Side-chain changes in an antibody Fv directed at a Nocardia puris cupin protein

A loop aspartate, flanked by alanine and glycine, is the most distinctive residue of the site studied here on a cupin domain-containing protein from Nocardia puris. The binder is an antibody Fv, with heavy (HC) and light (LC) chains each numbered sequentially. All structures and effects on binding are computational predictions, not measurements.

Target sequence: MAAPRRGSAHVCAWRLTVAPGREPDAPHVLDRDEIFMVVAGRLDVCGRVLEAGESAVIPAGEPIAVGNPGDEPAVAHVVIAAGFEATMADGSTMSPPWAR

Starting design: VH: DVQLQESGPSLVKPSQTLSLTCSVTGDLVSREVWSWIRKFPGNRLEYMGYVLPRGVTIYNPSLKSRISITRDTSKNQYYLDLNSVTTEDTATYYCANLAYGYWGQGTLVTVSA VL: DIVLTQSPATLSVTPGNSVSLSCRASQSVGNKLHWYQQKSHESPRLLIKYVNQLVSGIPSRFSGSGSGTDFTLSINSVETEDFGMYFCQQVYTFPVTFGGGTKLEIK

Predicted starting complex, target first:
């Protein structure tokens, strides 16, 4: 994991694991672009299924929902600018402490 | 307490841009998620879009590229521009904070030749 | 977009009786469903958040229930100040959408 408190002043990066068959959760929106780089399995990012070795960018302001249509764990590396905020459809926002 | 007040013209001609202002007191436009909502004749409500604390916008796809929401944090105001209006855009327009349920009083905008 | 269908469109009731208003979503919204009241010439007023969380200052005769796609707003012993429009709102996904409303009127 990369983050400001772990030696990266400007960028967060972590490893995302999504269980097999996981349906997408409620969408959220980020105020920064988010990059998904799939390492293993199949990852559904906003209705677009990514295979291992594929990547996608979700622009700031576009809804994000992540799922796994496959029968194996999906693993991706995720990158976003430090200090990002997430907004839910109910208007609530959050800025994860570990991303600052 | 938070208060929102819409202002702008009550009559706009077809093909023009509808421009409205929301003035906010009791909270900061830069701190919360603020929105525009409209109510058509017949009581149908439509969510038009949001502006996030850092200025990123989320628009209802039904408005395509006709909508623009902007803000001026020094005046504690945010704005709606709706381009290329038709008579179907006649509605009462509200500014609102969705998370806390604060709404302005609404302003009726009529689009008529 | 998630469509919310409210029924009935109009509900006539004698004060003192209890009523239930229905909201049905075209797909699951989990518990991300709010209820608003709007009286003539007033702004919408948030009554209930997240299906059943009564907003501070709203009378306890209002309550909500349901999950997924079927939701109900109940008013126990309707009072004269309760007449007006009631809207459900889903806050599960973008764009946020509203039901078509139920008009509660005196019988």
């Amino acid at each position: 994991m990369a983050a400001p408190r772990r030696g990266s002043a400007h960028v967060c990066a972590w490893r995302l694991t999504v269980a097999p068959g996981r349906e997408p959760d409620a969408p959220h929106v980020l105020d920064r672009d988010e990059i998904f780089m799939v390492v293993a399995g199949r990852l559904d990012v906003c209705g677009r299924v990514l295979e291992a070795g594929e990547s996608a960018v979700i622009p700031a302001g576009e809804p994000i929902a992540v799922g796994n249509p496959g029968d194996e764990p999906a693993v991706a590396h995720v990158v976003i600018a430090a200090g990002f905020e997430a907004t839910m459809a109910d208007g609530s926002t959050m800025s994860p402490p570990w991303a600052r | 307490d938070v208060q929102l007040q819409e202002s702008g013209p009550s009559l706009v001609k077809p093909s023009q841009t509808l421009s409205l202002t929301c003035s906010v007191t009791g909270d900061l436009v830069s701190r919360e998620v603020w929105s525009w909502i409209r109510k058509f004749p017949g009581n149908r409500l439509e969510y038009m879009g949001y502006v996030l604390p850092r200025g990123v916008t989320i628009y209802n796809p039904s408005l395509k590229s006709r909508i623009s929401i902007t803000r001026d944090t020094s005046k504690n105001q945010y704005y709606l521009d709706l381009n290329s209006v038709t008579t179907e855009d006649t509605a009462t327009y509200y500014c609102a904070n969705l998370a806390y349920g604060y709404w302005g009083q609404g302003t009726l905008v009529t689009v008529s030749a | 977009d998630i469509v919310l269908t409210q029924s009935p469109a109009t509900l006539s009731v004698t004060p003192g009786n209890s009523v239930s208003l229905s909201c049905r979503a075209s797909q699951s919204v989990g518990n991300k469903l709010h209820w608003y009241q709007q009286k003539s010439h007033e702004s919408p007023r948030l009554l209930i958040k997240y299906v059943n969380q009564l907003v501070s200052g709203i009378p306890s005769r209002f309550s909500g229930s349901g999950s997924g796609t079927d939701f109900t707003l109940s008013i126990n012993s309707v009072e004269t100040e309760d007449f007006g429009m009631y809207f459900c709102q889903q806050v599960y996904t973008f764009p946020v959408t509203f039901g078509g409303g139920t008009k509660l009127e005196i019988k």

Residues marked HC or LC belong to the binder, and all others to the target. Initially, the aspartate, Asp90, hydrogen-bonds to LC Tyr50, the third LC loop lies against Ala26 to Val29, and the second HC loop reaches Asp31 and Glu85. Each step modifies the parent, meaning the best design so far, and is compared with it.

1. HC Val56Phe with LC Val96Ile is classified as strongly affinity-reducing in the prediction. In the parent, HC Val56 rests against Asp31 and LC Val96 against Ala89. The variant cannot be placed reliably on the target, so its contacts are unknown. Crowding by the phenyl ring is plausible, but the changes are not separated.

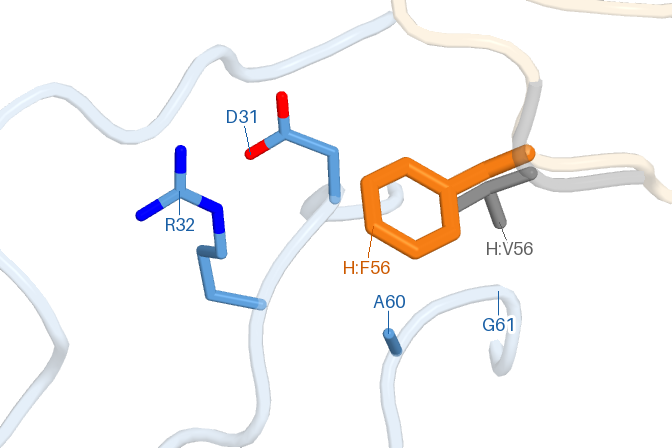
HC Val56Phe, overlaid on the parent's pose near target Asp31, Arg32, Ala60 and Gly61, with the old side chain gray, the new one orange and target residues blue. Here and below, any dashes link polar atoms that lie close in one sampled model; a bond that most other predictions lack is treated as absent in the text.

2. HC Pro53Arg with LC Lys32Tyr amounts to a predicted improvement. HC Pro53 only grazes Glu85, whereas the long, cationic arginine forms a salt bridge with it and both hydrogen-bonds to and packs against Thr93. LC Tyr32 gives up the lysine's faint contact with Asp90, and HC Tyr50 settles against Gly91. The arginine is the likelier source of the gain, and both changes are carried forward.

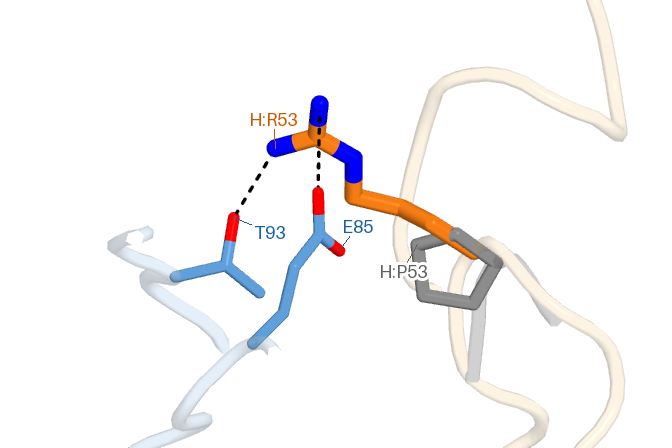
HC Pro53Arg with target Glu85 and Thr93.

3. With HC Val33Pro, HC Tyr50Gln and HC Arg54Leu, the modelled complex seems more loosely bound. HC Pro33 gains packing against Thr93, but HC Gln50 lacks the tyrosine's hydrogen bonds to the backbone of Ala89 and Gly91. HC Leu54 forfeits the salt bridge to Asp31, the backbone bond to Gly83 and the packing on Glu85. These losses probably outweigh any relief of repulsion from Arg32.

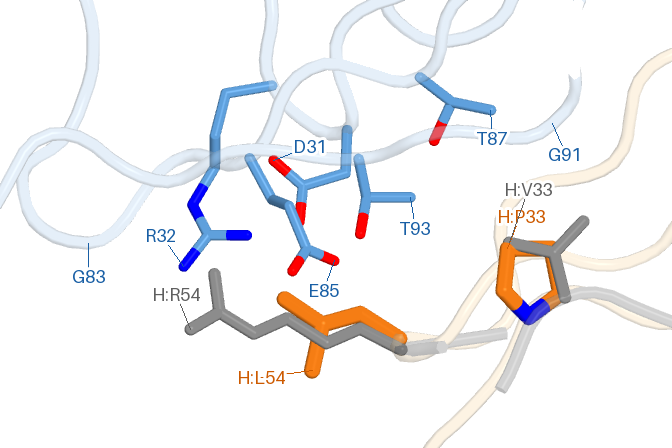
HC Arg54Leu and HC Val33Pro near target Asp31, Arg32, Gly83, Glu85 and Thr93.

4. The binder is altered by HC Leu52Tyr, LC Tyr50Arg and LC Tyr92Phe, and its predicted grip is greatly loosened. The original residues pack against Thr87, hydrogen-bond to Asp90 and lean on Ala26, respectively. Arginine might seem a natural partner for Asp90, but no dependable complex emerges, and the loss cannot be assigned to one change.

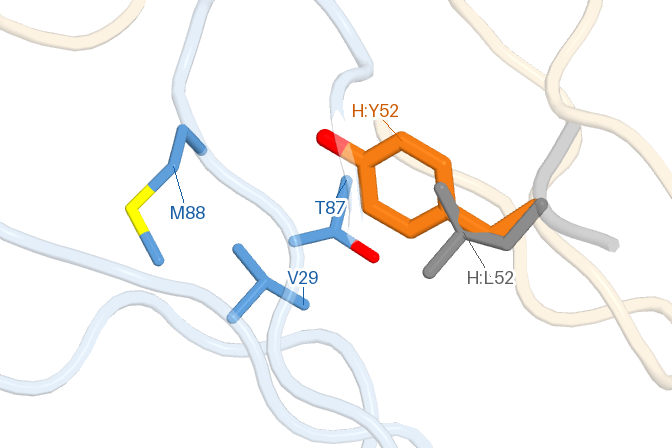
HC Leu52Tyr near target Val29, Thr87 and Met88.

5. Combining HC Val56Ile, HC Leu98Lys and LC Tyr50Phe probably impairs binding, according to the model. HC Ile56 keeps the valine's contacts with Asp31 and Ala60, and HC Lys98, like the leucine, merely brushes Asp90. LC Phe50 lacks the hydroxyl that bonds to Asp90, a plausible cause of the decline. Packing of HC Arg54 on Glu85 and HC Ala99 on Gly91 also lapses.

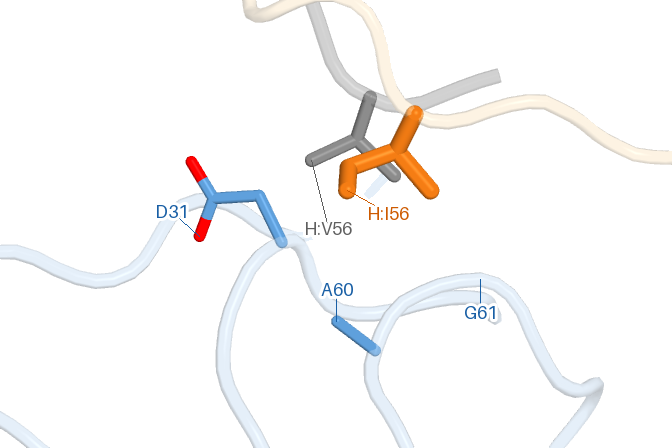
HC Val56Ile with target Asp31, Ala60 and Gly61.

6. HC Thr57Ala with LC Phe94Tyr is classified as affinity-reducing in the prediction. HC position 57 hardly reaches Gly61 in either form. LC Tyr94 retains the ring's packing against His28, Val29, Pro63, Met88 and Ala89 and adds hydrogen bonds to the backbone of Thr87 and Met88. The contacts do not explain the decline.

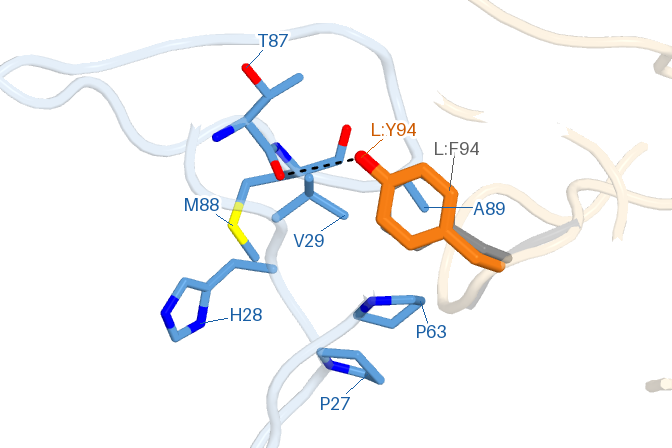
LC Phe94Tyr among target His28, Val29, Pro63, Thr87, Met88 and Ala89.

7. Taken together, HC Ile58Thr, LC Tyr32Lys and LC Val96Ile represent a computed improvement. HC Thr58 preserves the isoleucine's packing on Val29 while also contacting Gly61 and hydrogen-bonding to its backbone. A small, branched side chain with a hydroxyl appears to suit this partly polar spot. The restored LC Lys32 lightly touches Asp90, and LC Ile96 packs on Ala89 as valine does. All three changes enter the parent.

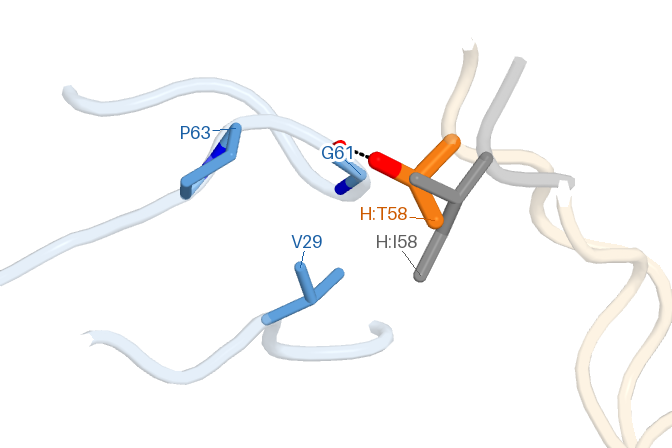
HC Ile58Thr with target Val29, Gly61 and Pro63.

8. With HC Val56Gly, HC Thr58Ile and LC Ile96Val, the predicted complex seems less tightly bound. Lacking a side chain, HC Gly56 loses the packing on Asp31 and Ala60, while HC Ile58 keeps Val29 but releases Gly61. LC Val96 still meets Ala89, and packing on Glu85 passes from HC Arg54 to HC Arg53. Either HC change could account for the decline.

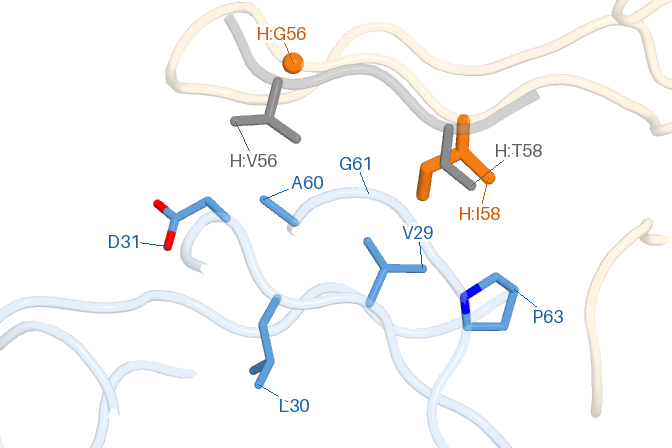
HC Thr58Ile and HC Val56Gly near target Val29, Asp31, Ala60 and Gly61.

9. HC Glu32Gln and HC Thr58Ile loosen the binder's modelled grip. HC position 32 has no persistent target contact before or after, whereas HC Ile58 again loses the packing and hydrogen bond at Gly61, with the same exchange of arginines on Glu85. This points toward the threonine hydroxyl, although the charge removed at HC position 32 could act indirectly.

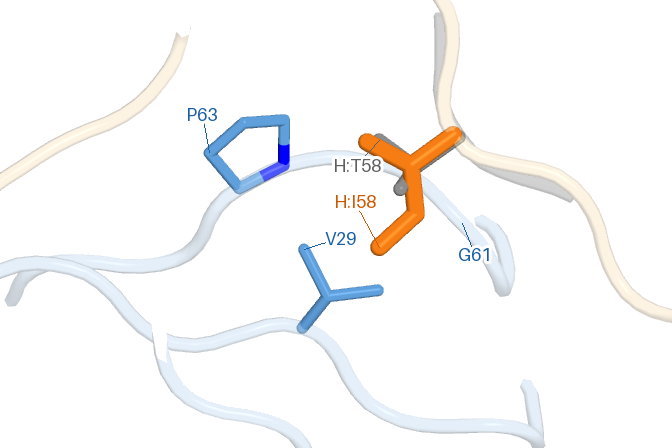
HC Thr58Ile beside target Val29, Gly61 and Pro63.

10. The combination of HC Leu28Ser, HC Arg53Pro and HC Thr58Ile is expected to impair binding severely. No credible binding mode is found. HC Leu28 has no lasting target contact in the parent, but the other changes remove the groups that engage Glu85, Thr93 and Gly61. Losing these polar anchors together is the likely explanation.

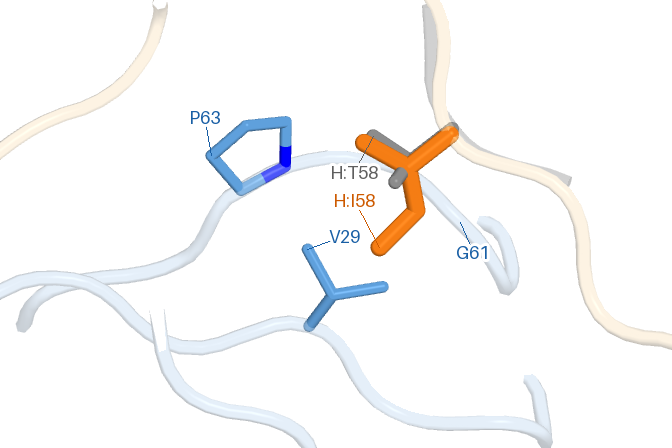
HC Thr58Ile, overlaid on the parent's pose near target Val29, Gly61 and Pro63.

11. LC Val91Tyr with LC Phe94Tyr falls in the strongly affinity-reducing class of predictions. LC Tyr91 extends the valine's packing from Asp90 to Ala89, and LC Tyr94 again bonds to the backbone of Thr87 and Met88. HC Tyr50 gains packing on Ala89, and HC Ala99 a backbone hydrogen bond with Asp90. These richer contacts do not explain the loss, though the extra ring may strain the fit.

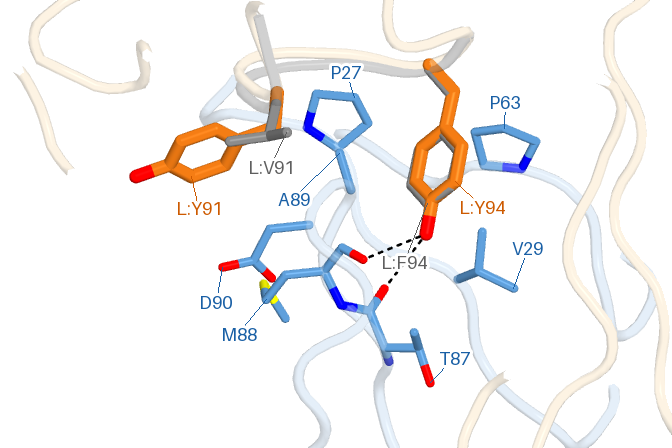
LC Phe94Tyr and LC Val91Tyr near target Val29, Thr87, Met88, Ala89 and Asp90.

12. In summary, HC Thr58Ser, LC Tyr92Gly and LC Phe94Ala are a large predicted setback. The model yields no trustworthy arrangement of the partners. Serine keeps a hydroxyl but lacks the threonine's methyl group, while the LC changes strip away the rings covering Ala26 and the patch around Pro27, Val29 and Pro63. Too little packing surface probably remains.

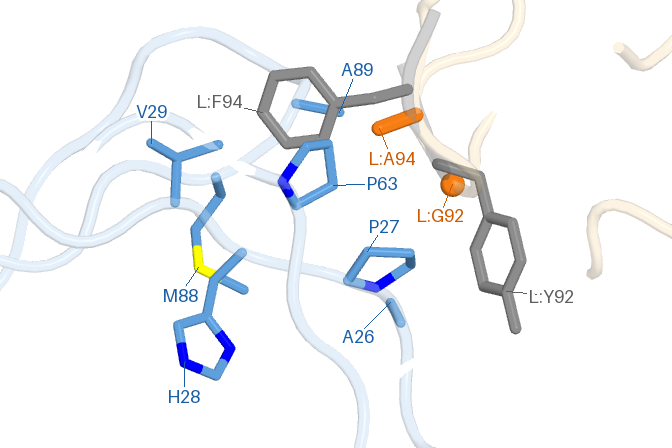
LC Phe94Ala and LC Tyr92Gly, overlaid on the parent's pose near target Ala26, Pro27, Val29 and Pro63.

13. With HC Tyr50Val, HC Arg54Pro and LC Ile96Leu, the computed complex seems far more loosely bound. Its geometry is too uncertain to give contacts. Valine cannot reproduce the tyrosine's hydrogen bonds to Ala89 and Gly91, nor proline the arginine's salt bridges to Asp31 and Glu85. These losses presumably matter more than reshaping the LC side chain beside Ala89.

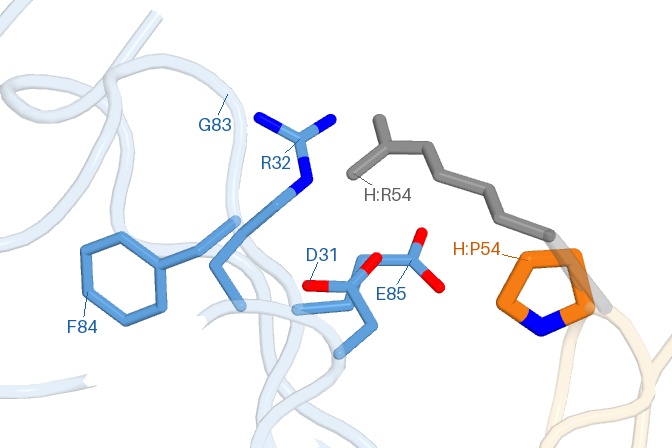
HC Arg54Pro near target Asp31, Arg32, Gly83 and Glu85.

14. LC Phe94Ile and LC Ile96Gln leave the predicted grip about as it was. LC Ile94 retains only Pro63 and Ala89 from the ring's broad footprint, while LC Gln96 keeps its packing on Ala89 and bonds to that backbone as HC Tyr50 ceases to. HC Leu52, HC Leu98 and LC Tyr50 gain packing, and HC Arg54 and HC Thr58 lose some. Gains and losses apparently balance, and the parent is retained.

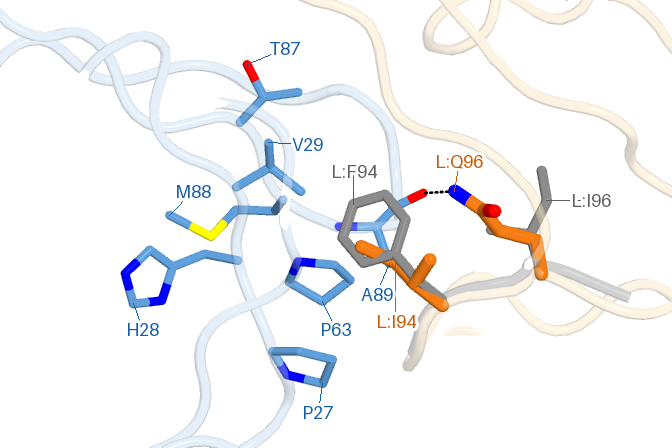
LC Phe94Ile and LC Ile96Gln near target Val29, Pro63, Met88 and Ala89.

15. Introducing HC Ala99Gly, LC Tyr50Val and LC Phe94Gly probably impairs binding greatly, as modelled. No convincing docked structure results. The changes remove the methyl group against Gly91, the hydroxyl bonded to Asp90 and the ring spanning Val29, Pro63 and Met88. The new glycines may also make their loops too flexible.

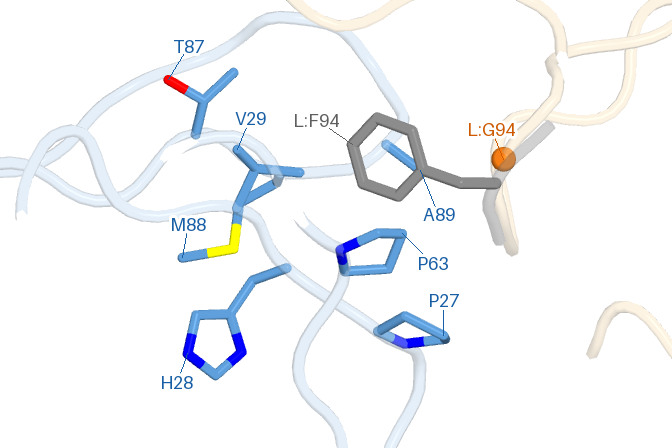
LC Phe94Gly near target Pro27, Val29, Pro63, Met88 and Ala89.

16. HC Thr57Ala, HC Ala99Pro and LC Phe94Tyr are jointly classified as affinity-enhancing in the prediction. HC Ala57 remains marginal to Gly61, HC Pro99 packs on Gly91 as alanine does, and LC Tyr94 adds its bonds to the Thr87 and Met88 backbone. Two of these changes fare poorly in step 6, so the difference may lie in proline stiffening its loop or in the changes acquired in step 7. All three are carried forward.

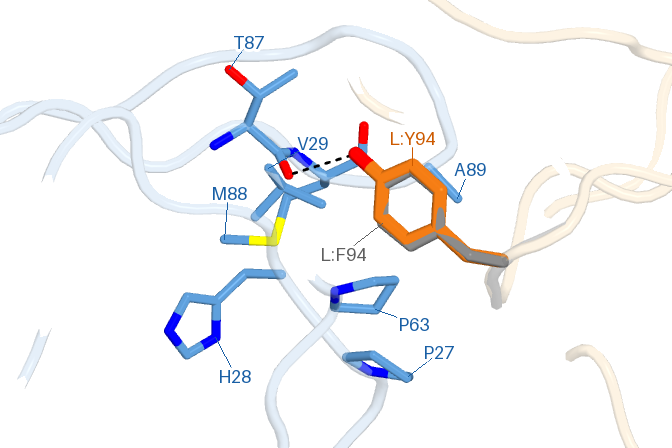
LC Phe94Tyr among target Pro27, Val29, Pro63, Thr87, Met88 and Ala89.

17. The set HC Arg53Pro, HC Arg54Lys and LC Tyr94Phe amounts to a major computed setback. The variant's position on the target is unresolved. Proline cannot pair with Glu85, and phenylalanine lacks the hydroxyl that engages Thr87 and Met88. Lysine keeps its charge but may not span Asp31, Gly83 and Glu85 as the broader guanidinium group does.

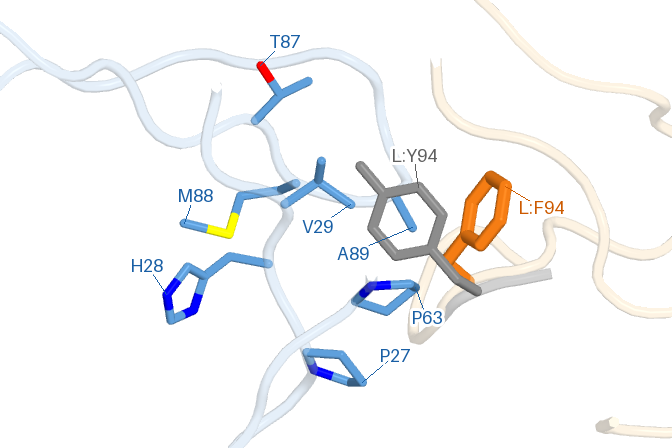
LC Tyr94Phe, overlaid on the parent's pose near target Val29, Pro63, Thr87 and Met88.

18. With HC Arg53Lys and HC Thr58Val, the modelled complex seems much more loosely bound. HC Lys53 scarcely reaches Glu85 or Thr93, and HC Val58 preserves the threonine's packing without its hydrogen bond to Gly61. HC Arg54 also releases Glu85, and HC Tyr50 loses its bond to Ala89, despite new packing by HC Leu52 and LC Tyr50. Matching charge and shape alone appears insufficient.

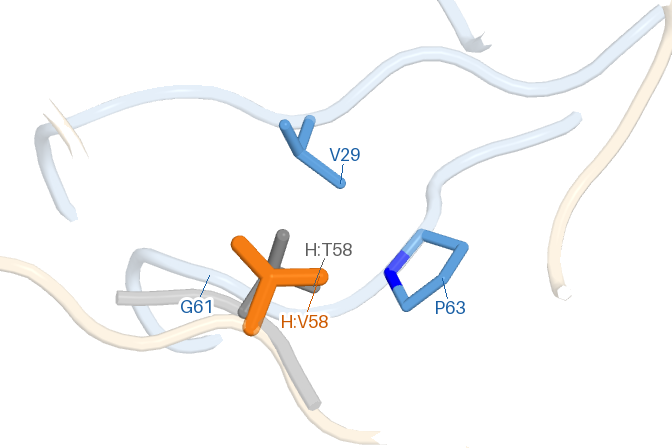
HC Thr58Val with target Val29, Gly61 and Pro63.

The best design is that of step 16, predicted to bind far better than the start through a confidently modelled interface. It carries HC Pro53Arg, HC Thr57Ala, HC Ile58Thr, HC Ala99Pro, LC Phe94Tyr and LC Val96Ile. Its model also shows salt bridges from LC Lys32 to Asp90 and from the framework residue HC Lys64 to Glu62.

Final design: VH: DVQLQESGPSLVKPSQTLSLTCSVTGDLVSREVWSWIRKFPGNRLEYMGYVLRRGVATYNPSLKSRISITRDTSKNQYYLDLNSVTTEDTATYYCANLPYGYWGQGTLVTVSA VL: DIVLTQSPATLSVTPGNSVSLSCRASQSVGNKLHWYQQKSHESPRLLIKYVNQLVSGIPSRFSGSGSGTDFTLSINSVETEDFGMYFCQQVYTYPITFGGGTKLEIK

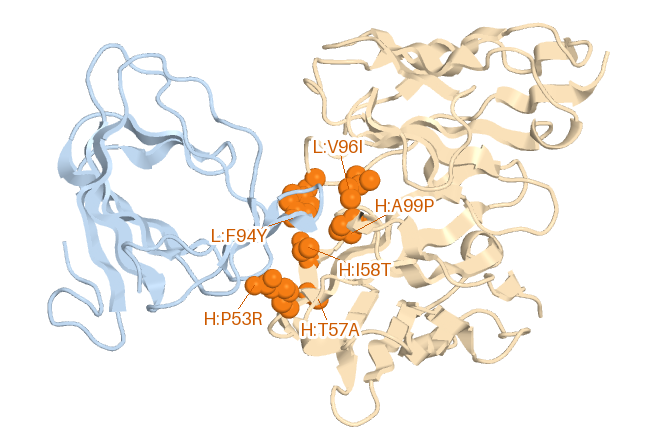
The whole final complex, with the target pale blue, the binder pale orange and side chains that differ from the start as orange spheres.

Since every step combines changes, the preferences of individual positions remain inferences. The predictions favor arginines at HC positions 53 and 54, facing Glu85, Thr93 and Asp31, and hydroxyl groups at HC Thr58 for the Gly61 backbone, HC Tyr50 for the Ala89 backbone and LC Tyr50 for Asp90. The patch around Val29, Pro63 and Met88 calls for a substantial, largely nonpolar side chain at LC position 94: tyrosine in the best design, although isoleucine is tolerated alongside LC Gln96. Compact residues suit HC positions 56 and 99 and LC position 91.

The predictions disfavor combinations that replace either arginine, even with lysine, remove those hydroxyls, or shrink LC position 94 to alanine or glycine. Added rings at HC positions 52 and 56 or LC position 91 are also best avoided, as each appears only in variants expected to bind far more weakly.